Nanobody variants against a SnoaL-like protein

The target was a SnoaL-like domain-containing protein from Hyphomicrobiales. Its site was a largely hydrophobic stretch of strands, bordered by a loop and the C-terminal tail.

Target sequence: MPAQVSEAEKARIERAIQAAVSGSWKEFAELTDEPFPNDASMREQFGDTSSRLQQADGNWEMTSGLGIVPDGSARLITVLIKAPPTVDIVLTLHSTSDRDDSTISIWTFFQQVNWGD

Starting nanobody: EVQLLESGGGEVQPGGSLRLSCAASGFIAYIDYLSWYRQAPGKQREWVSTIFGGVYTFYAESVKGRFTISRDNAKNTLYLQMSSLRAEDTAVYYCAKSGFLDYDFDNEDDVEYWGQGTLVTVKP

Folding the sequences together gives this model.
Amino acid sequence: MPAQVSEAEKARIERAIQAAVSGSWKEFAELTDEPFPNDASMREQFGDTSSRLQQADGNWEMTSGLGIVPDGSARLITVLIKAPPTVDIVLTLHSTSDRDDSTISIWTFFQQVNWGD
Amino acid sequence: EVQLLESGGGEVQPGGSLRLSCAASGFIAYIDYLSWYRQAPGKQREWVSTIFGGVYTFYAESVKGRFTISRDNAKNTLYLQMSSLRAEDTAVYYCAKSGFLDYDFDNEDDVEYWGQGTLVTVKP
């Protein structure tokens, strides 16, 4: 059976999206179990993405994928949010297990851009 | 279309250091996985290291603490700094690009583009 996003991971995704829809940085920042490497950068990402989701007025689609680090140390959950007419938004979570007690952290929440742009 | 070109391979003494480079062209998304793989003679190609989002790095257990992956966005170049090299590190090293959904890092079927490889030989 292919590996699946866990219920805890799904719940965190849903809460992160809801925080962005409501424009609540405070709620969003509380959803990461490990500190952001750069708080100012993440806050800017959140602000831009939250504005886009609010303007989209619920008109988006989501697809998620799961990558597992070979040594079993991490699960990377990537959520692609398609909100036309602009480029896709990417939410990335790092998770330490598929169990309810996983440590789940938010790594990205921004528009997809080219390397070197 | 993405093109990847490795360089920097060569012969080195045990304990020595090398830096591999991978010059990239074409479209690469910021969130795409950029990786190094290697293939020793007579063996299957194996995952070595991956960088995601410019800051998040992952390493095979056999190279942790000895190898460092990095990227220079301005030069569109991926690097692998190798130190404390051992005979078992002898291999052709490949630069690779993968997309960001549903990837196992050591599953080479998920790689979208490969470089041609650069040979690293650690002398006996």
């Amino acid at each position: 059976m292919p590996a699946q996003v866990s219920e805890a991971e799904k719940a965190r995704i849903e809460r992160a999206i809801q925080a962005a829809v409501s424009g609540s940085w405070k709620e969003f920042a509380e959803l990461t179990d490990e500190p952001f490497p750069n708080d100012a950068s993440m806050r800017e990402q959140f602000g831009d993405t939250s504005s886009r989701l609010q303007q989209a007025d619920g008109n988006w689609e989501m697809t998620s994928g799961l990558g597992i680090v070979p040594d079993g140390s991490a699960r990377l959950i990537t959520v692609l949010i398609k909100a036309p007419p602009t480029v896709d938004i990417v939410l990335t979570l790092h998770s330490t297990s598929d169990r309810d007690d996983s440590t789940i952290s938010i790594w990205t929440f921004f528009q997809q851009v080219n390397w070197g742009d | 279309e993405v093109q990847l070109l490795e360089s920097g391979g060569g012969e080195v003494q045990p304990g020595g250091s090398l830096r591999l480079s991978c010059a990239a062209s074409g479209f690469i998304a910021y969130i795409d996985y950029l990786s190094w793989y290697r293939q020793a003679p007579g063996k299957q190609r194996e995952w070595v290291s991956t960088i995601f989002g410019g800051v998040y790095t992952f390493y095979a257990e056999s190279v942790k603490g000895r190898f460092t992956i990095s990227r220079d966005n301005a030069k569109n170049t991926l690097y692998l700094q190798m130190s404390s090299l051992r005979a078992e590190d002898t291999a052709v090293y490949y630069c690779a690009k993968s997309g960001f959904l549903d990837y196992d890092f050591d599953n080479e079927d998920d790689v979208e583009y490969w470089g041609q490889g650069t040979l690293v030989t650690v002398k006996p």

All structures and effects on binding were computed, not measured, with each verdict resting on a structure prediction model's assessment of the interface. Numbering is sequential along each chain rather than by an antibody scheme, and substitutions are always in the binder.

1. Tyr56Trp + Phe105Tyr changed two aromatics: Tyr56 in CDR2 lay against target Pro37 and Trp107, and Phe105 in CDR3 against target Val69, Pro70 and Leu76. Relative to the starting design, the predicted effect was negative. No reliable pose emerged, so extra bulk at 56 and a hydroxyl on a hydrophobic patch at 105 were both possible causes.

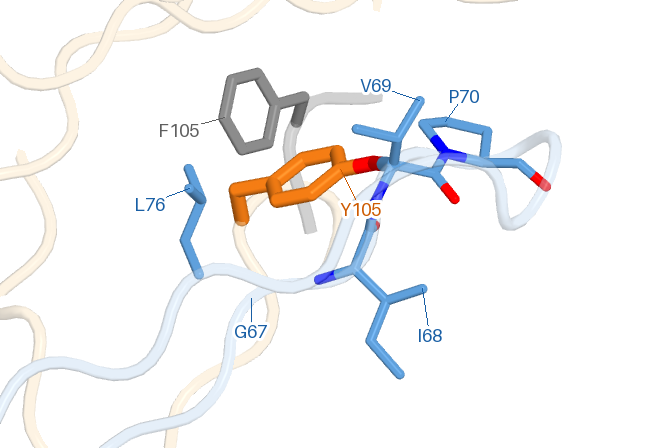
Phe105Tyr beside target Val69, Pro70 and Leu76, with the old side chain gray, the new one orange and target residues blue. Only one of the repeated predictions is pictured each time, with dashes for its possible hydrogen bonds; the text counts only contacts that most of the models share.

2. Phe100Ser removed a CDR3 ring that rested on target Thr78, Leu80 and Gln112, at a position with a backbone hydrogen bond to Thr78. The predicted effect was neutral, and the starting design stayed. Serine only grazed target Thr78 and Trp115, suggesting that the ring was dispensable in this setting.

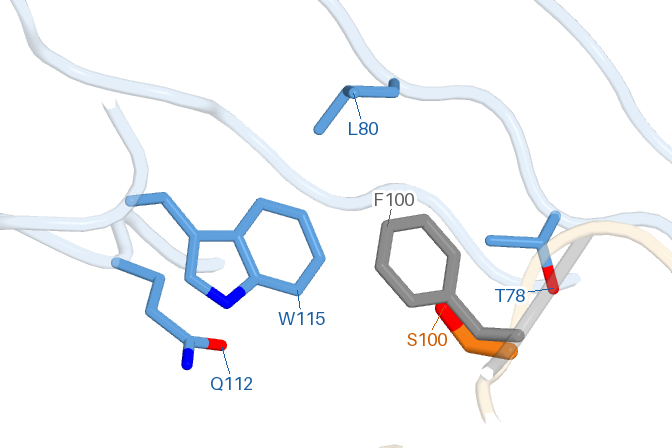
Phe100Ser with target Thr78, Leu80, Gln112 and Trp115.

3. Tyr56Met + Phe105Val put aliphatic side chains in place of the rings lying on target Trp107 and Pro70, respectively. This had a negative predicted effect. The candidate could not be placed with confidence, though valine may have been too short to cover phenylalanine's patch.

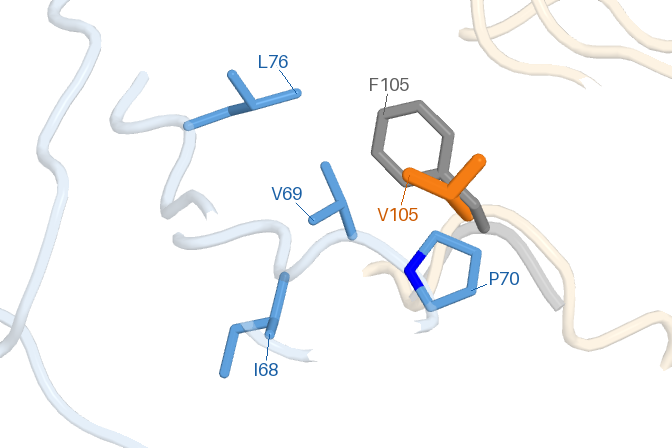
Phe105Val with target Ile68, Val69, Pro70 and Leu76.

4. Tyr56Leu + Phe105Tyr replaced the ring beside target Pro37 and Trp107 and added a hydroxyl to the one beside target Val69. The predicted effect was again negative, with no dependable pose. Sharing Phe105Tyr with candidate 1 made that hydroxyl a suspect, without isolating it.

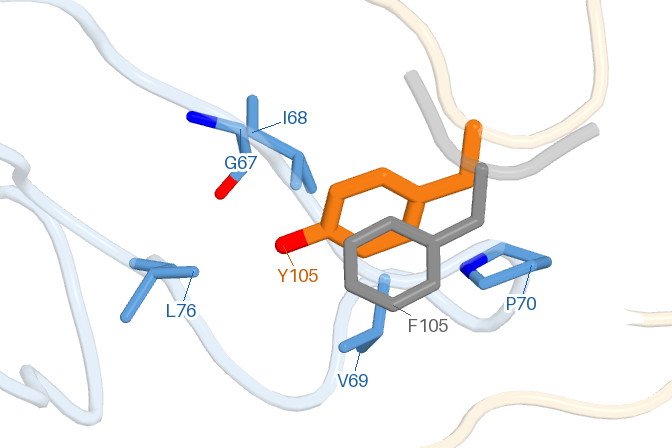
Phe105Tyr with target Gly67 through Pro70 and Leu76.

5. Ile31Asp introduced a charge in CDR1, where isoleucine touched target Val90 and Phe110. Predicted binding was essentially unchanged, and the substitution was not kept. Aspartate retained the Phe110 contact, while binder Ile28 gained a backbone hydrogen bond to target Asn114, perhaps offsetting the lost packing.

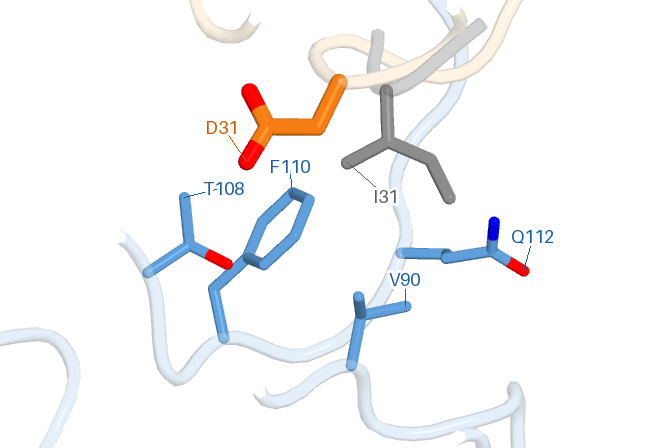
Ile31Asp with target Val90, Thr108, Phe110 and Gln112.

6. Ile28Trp enlarged a CDR1 residue that packed against target Trp115 and bonded to it backbone to backbone. With a neutral predicted effect, it was set aside. Tryptophan kept a backbone hydrogen bond to Trp115 but not the packing, so its greater surface apparently went unused.

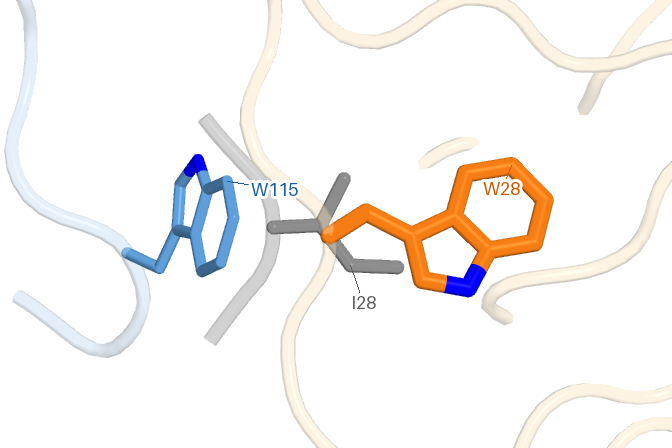
Ile28Trp with target Trp115.

7. Tyr56Met, this time alone, replaced the ring contacting target Pro37 and Trp107. The predicted effect was neutral, leaving the starting design in place. Methionine still reached Trp107, and this tolerance pointed to Phe105Val as the likely liability in candidate 3.

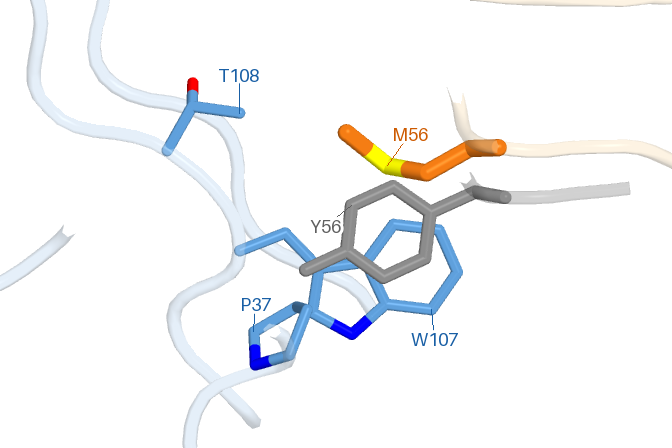
Tyr56Met with target Pro37, Trp107 and Thr108.

8. Phe58Gly + Leu101Gly removed two side chains: Phe58 in CDR2 spanned target Val69, Leu76 and Trp107, and Leu101 in CDR3 touched target Thr78. The predicted effect was negative, and the pose was uncertain. Losing a ring that bridged loop and strands was a plausible cause, although neither substitution was tested alone.

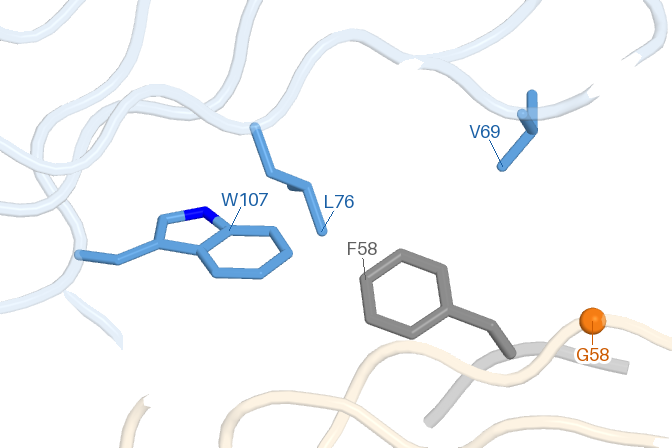
Phe58Gly with target Val69, Leu76 and Trp107.

9. Tyr30Met altered a CDR1 residue that leaned on target Phe110 and Val113 and paired with the Val113 backbone. Its predicted effect was negligible, and it was not carried forward. Methionine held only Phe110, implying that tyrosine's other contacts brought little net benefit.

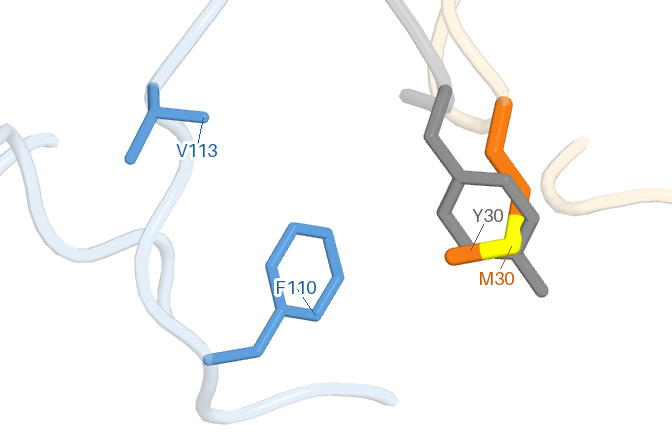
Tyr30Met with target Phe110 and Val113.

10. Asp104Glu + Phe105Leu changed neighbours in CDR3, the first brushing target Ile68 and the second covering target Val69, Pro70 and Leu76. The pair had a negative predicted effect and gave no trustworthy pose. Since the charge at 104 was preserved, loss of the flat ring seemed the likelier cause.

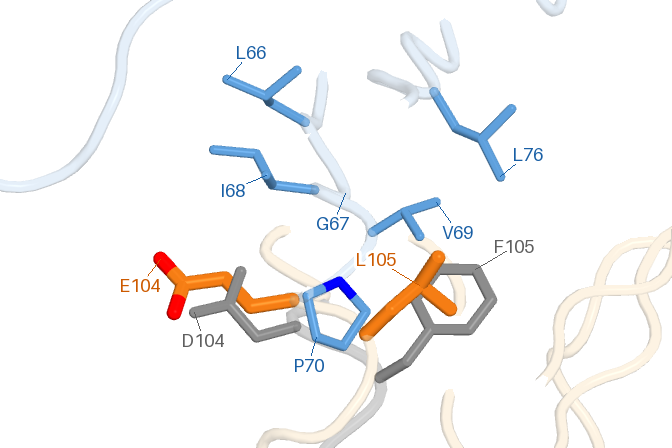
Asp104Glu + Phe105Leu with target Leu66 through Pro70 and Leu76.

11. Tyr56Arg + Tyr103Leu replaced the tyrosine on target Pro37 and Trp107, along with a CDR3 tyrosine that skimmed target Leu66, Gly67 and Ile68. The predicted effect was negative. Without a credible pose, the contacts could not say whether the new charge or a missing ring was responsible.

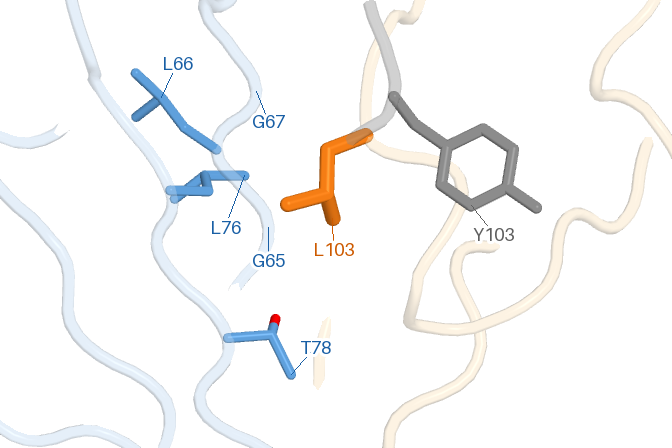
Tyr103Leu with target Gly65, Leu66, Gly67, Leu76 and Thr78.

12. Tyr30Ser + Leu101Gly shrank the CDR1 residue on target Phe110 and Val113 and the CDR3 residue on target Thr78. The predicted effect was strongly positive, making this the best design so far. Ser30 met target Trp115, and Gly101 lay lightly against target Gly65 and Leu66. Binder Phe100 now reached target Ser64 and Gly65, and binder Phe52 reached target Leu76. Smaller residues may have let the loops settle more comfortably, though the credit could not be divided. The presence of Leu101Gly here also cast suspicion on Phe58Gly in candidate 8.

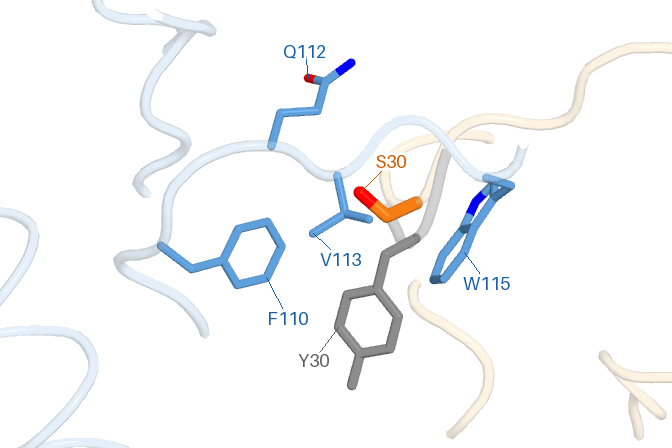
Tyr30Ser with target Phe110, Gln112, Val113 and Trp115.

13. Tyr56Phe + Phe105Leu was made on this new background, where Tyr56 touched target Trp107, and Phe105 covered target Ile68, Val69 and Pro70 while bonding to the Ile68 backbone. A strongly negative predicted effect followed. Both replacements kept those contacts, Phe56 adding target Thr108 and Leu105 adding target Gly67, while binder Phe52 left target Leu76. These modest shifts did not explain so large a drop.

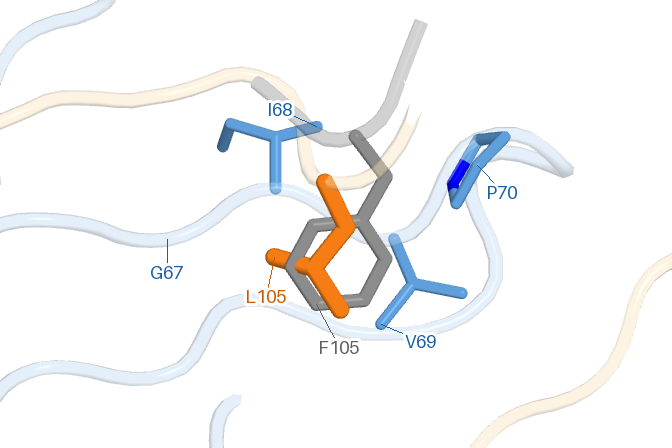
Phe105Leu with target Gly67, Ile68, Val69 and Pro70.

14. Phe52Tyr added a hydroxyl to a CDR2 ring seated on target Leu76, Thr92 and Trp107. The predicted effect was positive, and the candidate became the best design so far. Tyr52 packed against target Leu76, Thr78 and Thr92 and hydrogen-bonded to Thr92, while binder Tyr56 gained a hydrogen bond to the target Trp107 backbone. Threonine offers both a methyl group and a hydroxyl, which probably made this patch a good match for a ring with a polar tip.

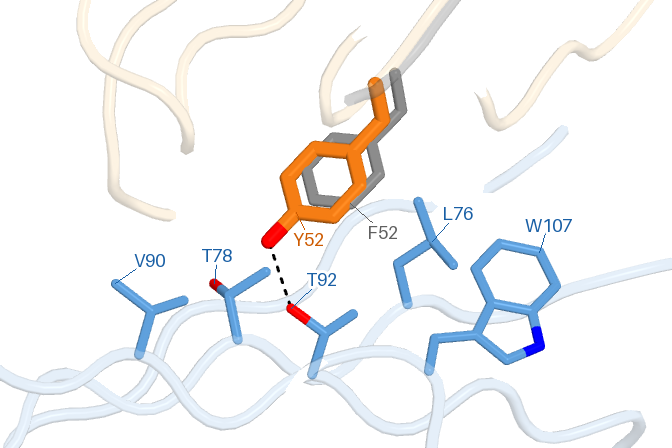
Phe52Tyr with target Leu76, Thr78, Thr92 and Trp107.

15. Tyr52Asp + Phe100Asn exchanged two rings for short polar groups: Tyr52 bonded to target Thr92, and Phe100 lay across target Thr63, Ser64, Thr78 and Leu80. The predicted effect was sharply negative, with no convincing pose. Hydrophobic strand surface was probably left uncovered or facing a charge. Candidate 2 hinted that position 52 mattered more, but it had a different replacement and background.

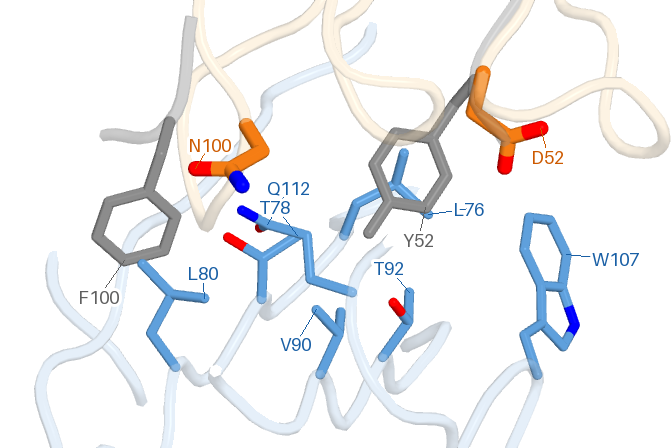
Tyr52Asp + Phe100Asn laid onto the earlier design's pose, with target Leu76, Thr78, Leu80 and Thr92.

16. Phe27Tyr + Asp106Trp modified a CDR1 residue that scarcely reached target Asn114 and a CDR3 residue resting on target Pro70. Together they had a negative predicted effect. Yet Tyr27 hydrogen-bonded to Asn114, and Trp106 spread over target Ile68, Val69 and Pro70. The added contacts did not account for the result, though shifts at binder Ile31 and Tyr52 may have contributed.

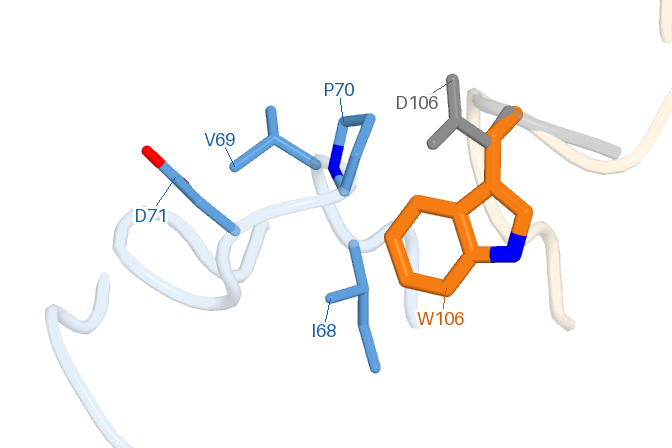
Asp106Trp with target Ile68, Val69, Pro70 and Asp71.

17. Ile28Tyr + Ser30Val changed CDR1 along the target's tail, where Ile28 paired with the Trp115 backbone, and Ser30 hydrogen-bonded to Val113 and touched both residues. The predicted effect was positive, giving a new best design so far. Tyr28 kept the backbone bond and added packing against Trp115. Val30 instead met target Phe110 and made a backbone hydrogen bond to target Gln112, while binder Ile31 gained target Thr108 and Phe110. Better coverage of the target's aromatic rings plausibly helped, but neither substitution could be credited alone.

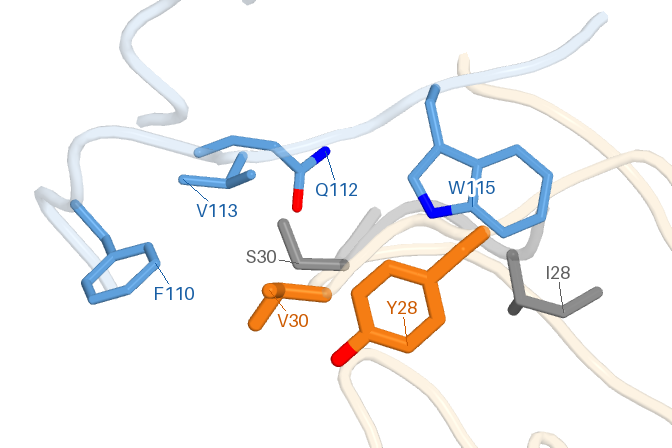
Ile28Tyr + Ser30Val with target Phe110, Gln112, Val113 and Trp115.

18. Asp104Ile + Phe105Tyr altered two residues lying on target Ile68, with Phe105 also covering target Val69 and Pro70. The predicted effect was strongly negative. Ile104 hardly reached Ile68, and Tyr105 kept its backbone bond there but traded Pro70 for target Gly67. Across the interface, binder Tyr28 and Val30 lost backbone hydrogen bonds, suggesting that a poor local fit had shifted the whole nanobody.

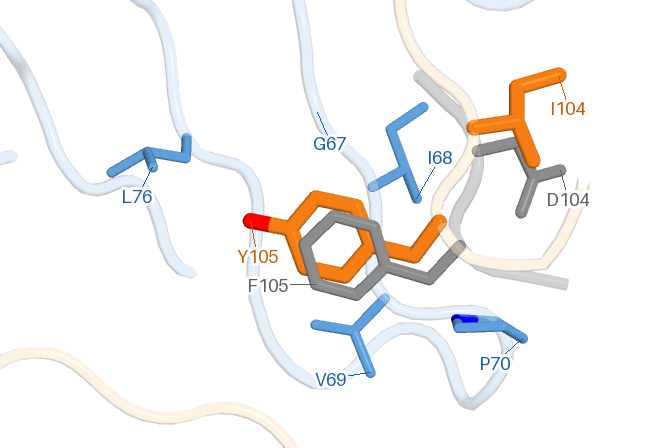
Asp104Ile + Phe105Tyr with target Gly67 through Pro70 and Leu76.

Candidate 17 was the best overall. It carried Ile28Tyr + Tyr30Val + Phe52Tyr + Leu101Gly relative to the start, with a strongly positive combined predicted effect and a confidently modelled interface.

Final sequence: EVQLLESGGGEVQPGGSLRLSCAASGFYAVIDYLSWYRQAPGKQREWVSTIYGGVYTFYAESVKGRFTISRDNAKNTLYLQMSSLRAEDTAVYYCAKSGFGDYDFDNEDDVEYWGQGTLVTVKP

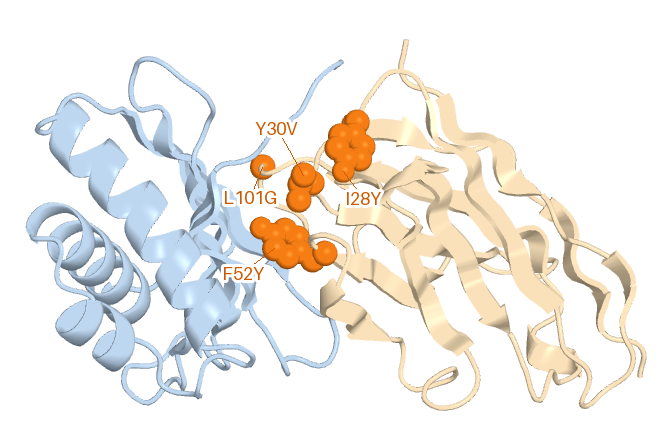
The final complex, with the target pale blue, the binder pale orange and side chains differing from the start as orange spheres.

Against this target, the predictions favored aromatic CDR2 side chains over the strands: Tyr52 bonding to target Thr92, Phe58 spanning target Val69, Leu76 and Trp107, and Tyr56 on Trp107, although methionine was tolerated there in the starting design. In CDR1 they favored Tyr28 on target Trp115, together with a compact Val30 on target Phe110. In CDR3 they favored glycine at 101, alongside a small residue at 30, with binder Tyr103 and Phe105 pairing with the target backbone around Leu66 and Ile68, and the Phe105 ring covering target Ile68 through Pro70.

The predictions argued against replacing Phe105, since every candidate that did so fared worse, though each carried a second substitution. They also disfavored pairs that stripped the ring from position 52 or 58, and added bulk was no guarantee of better predicted binding even when it made new contacts.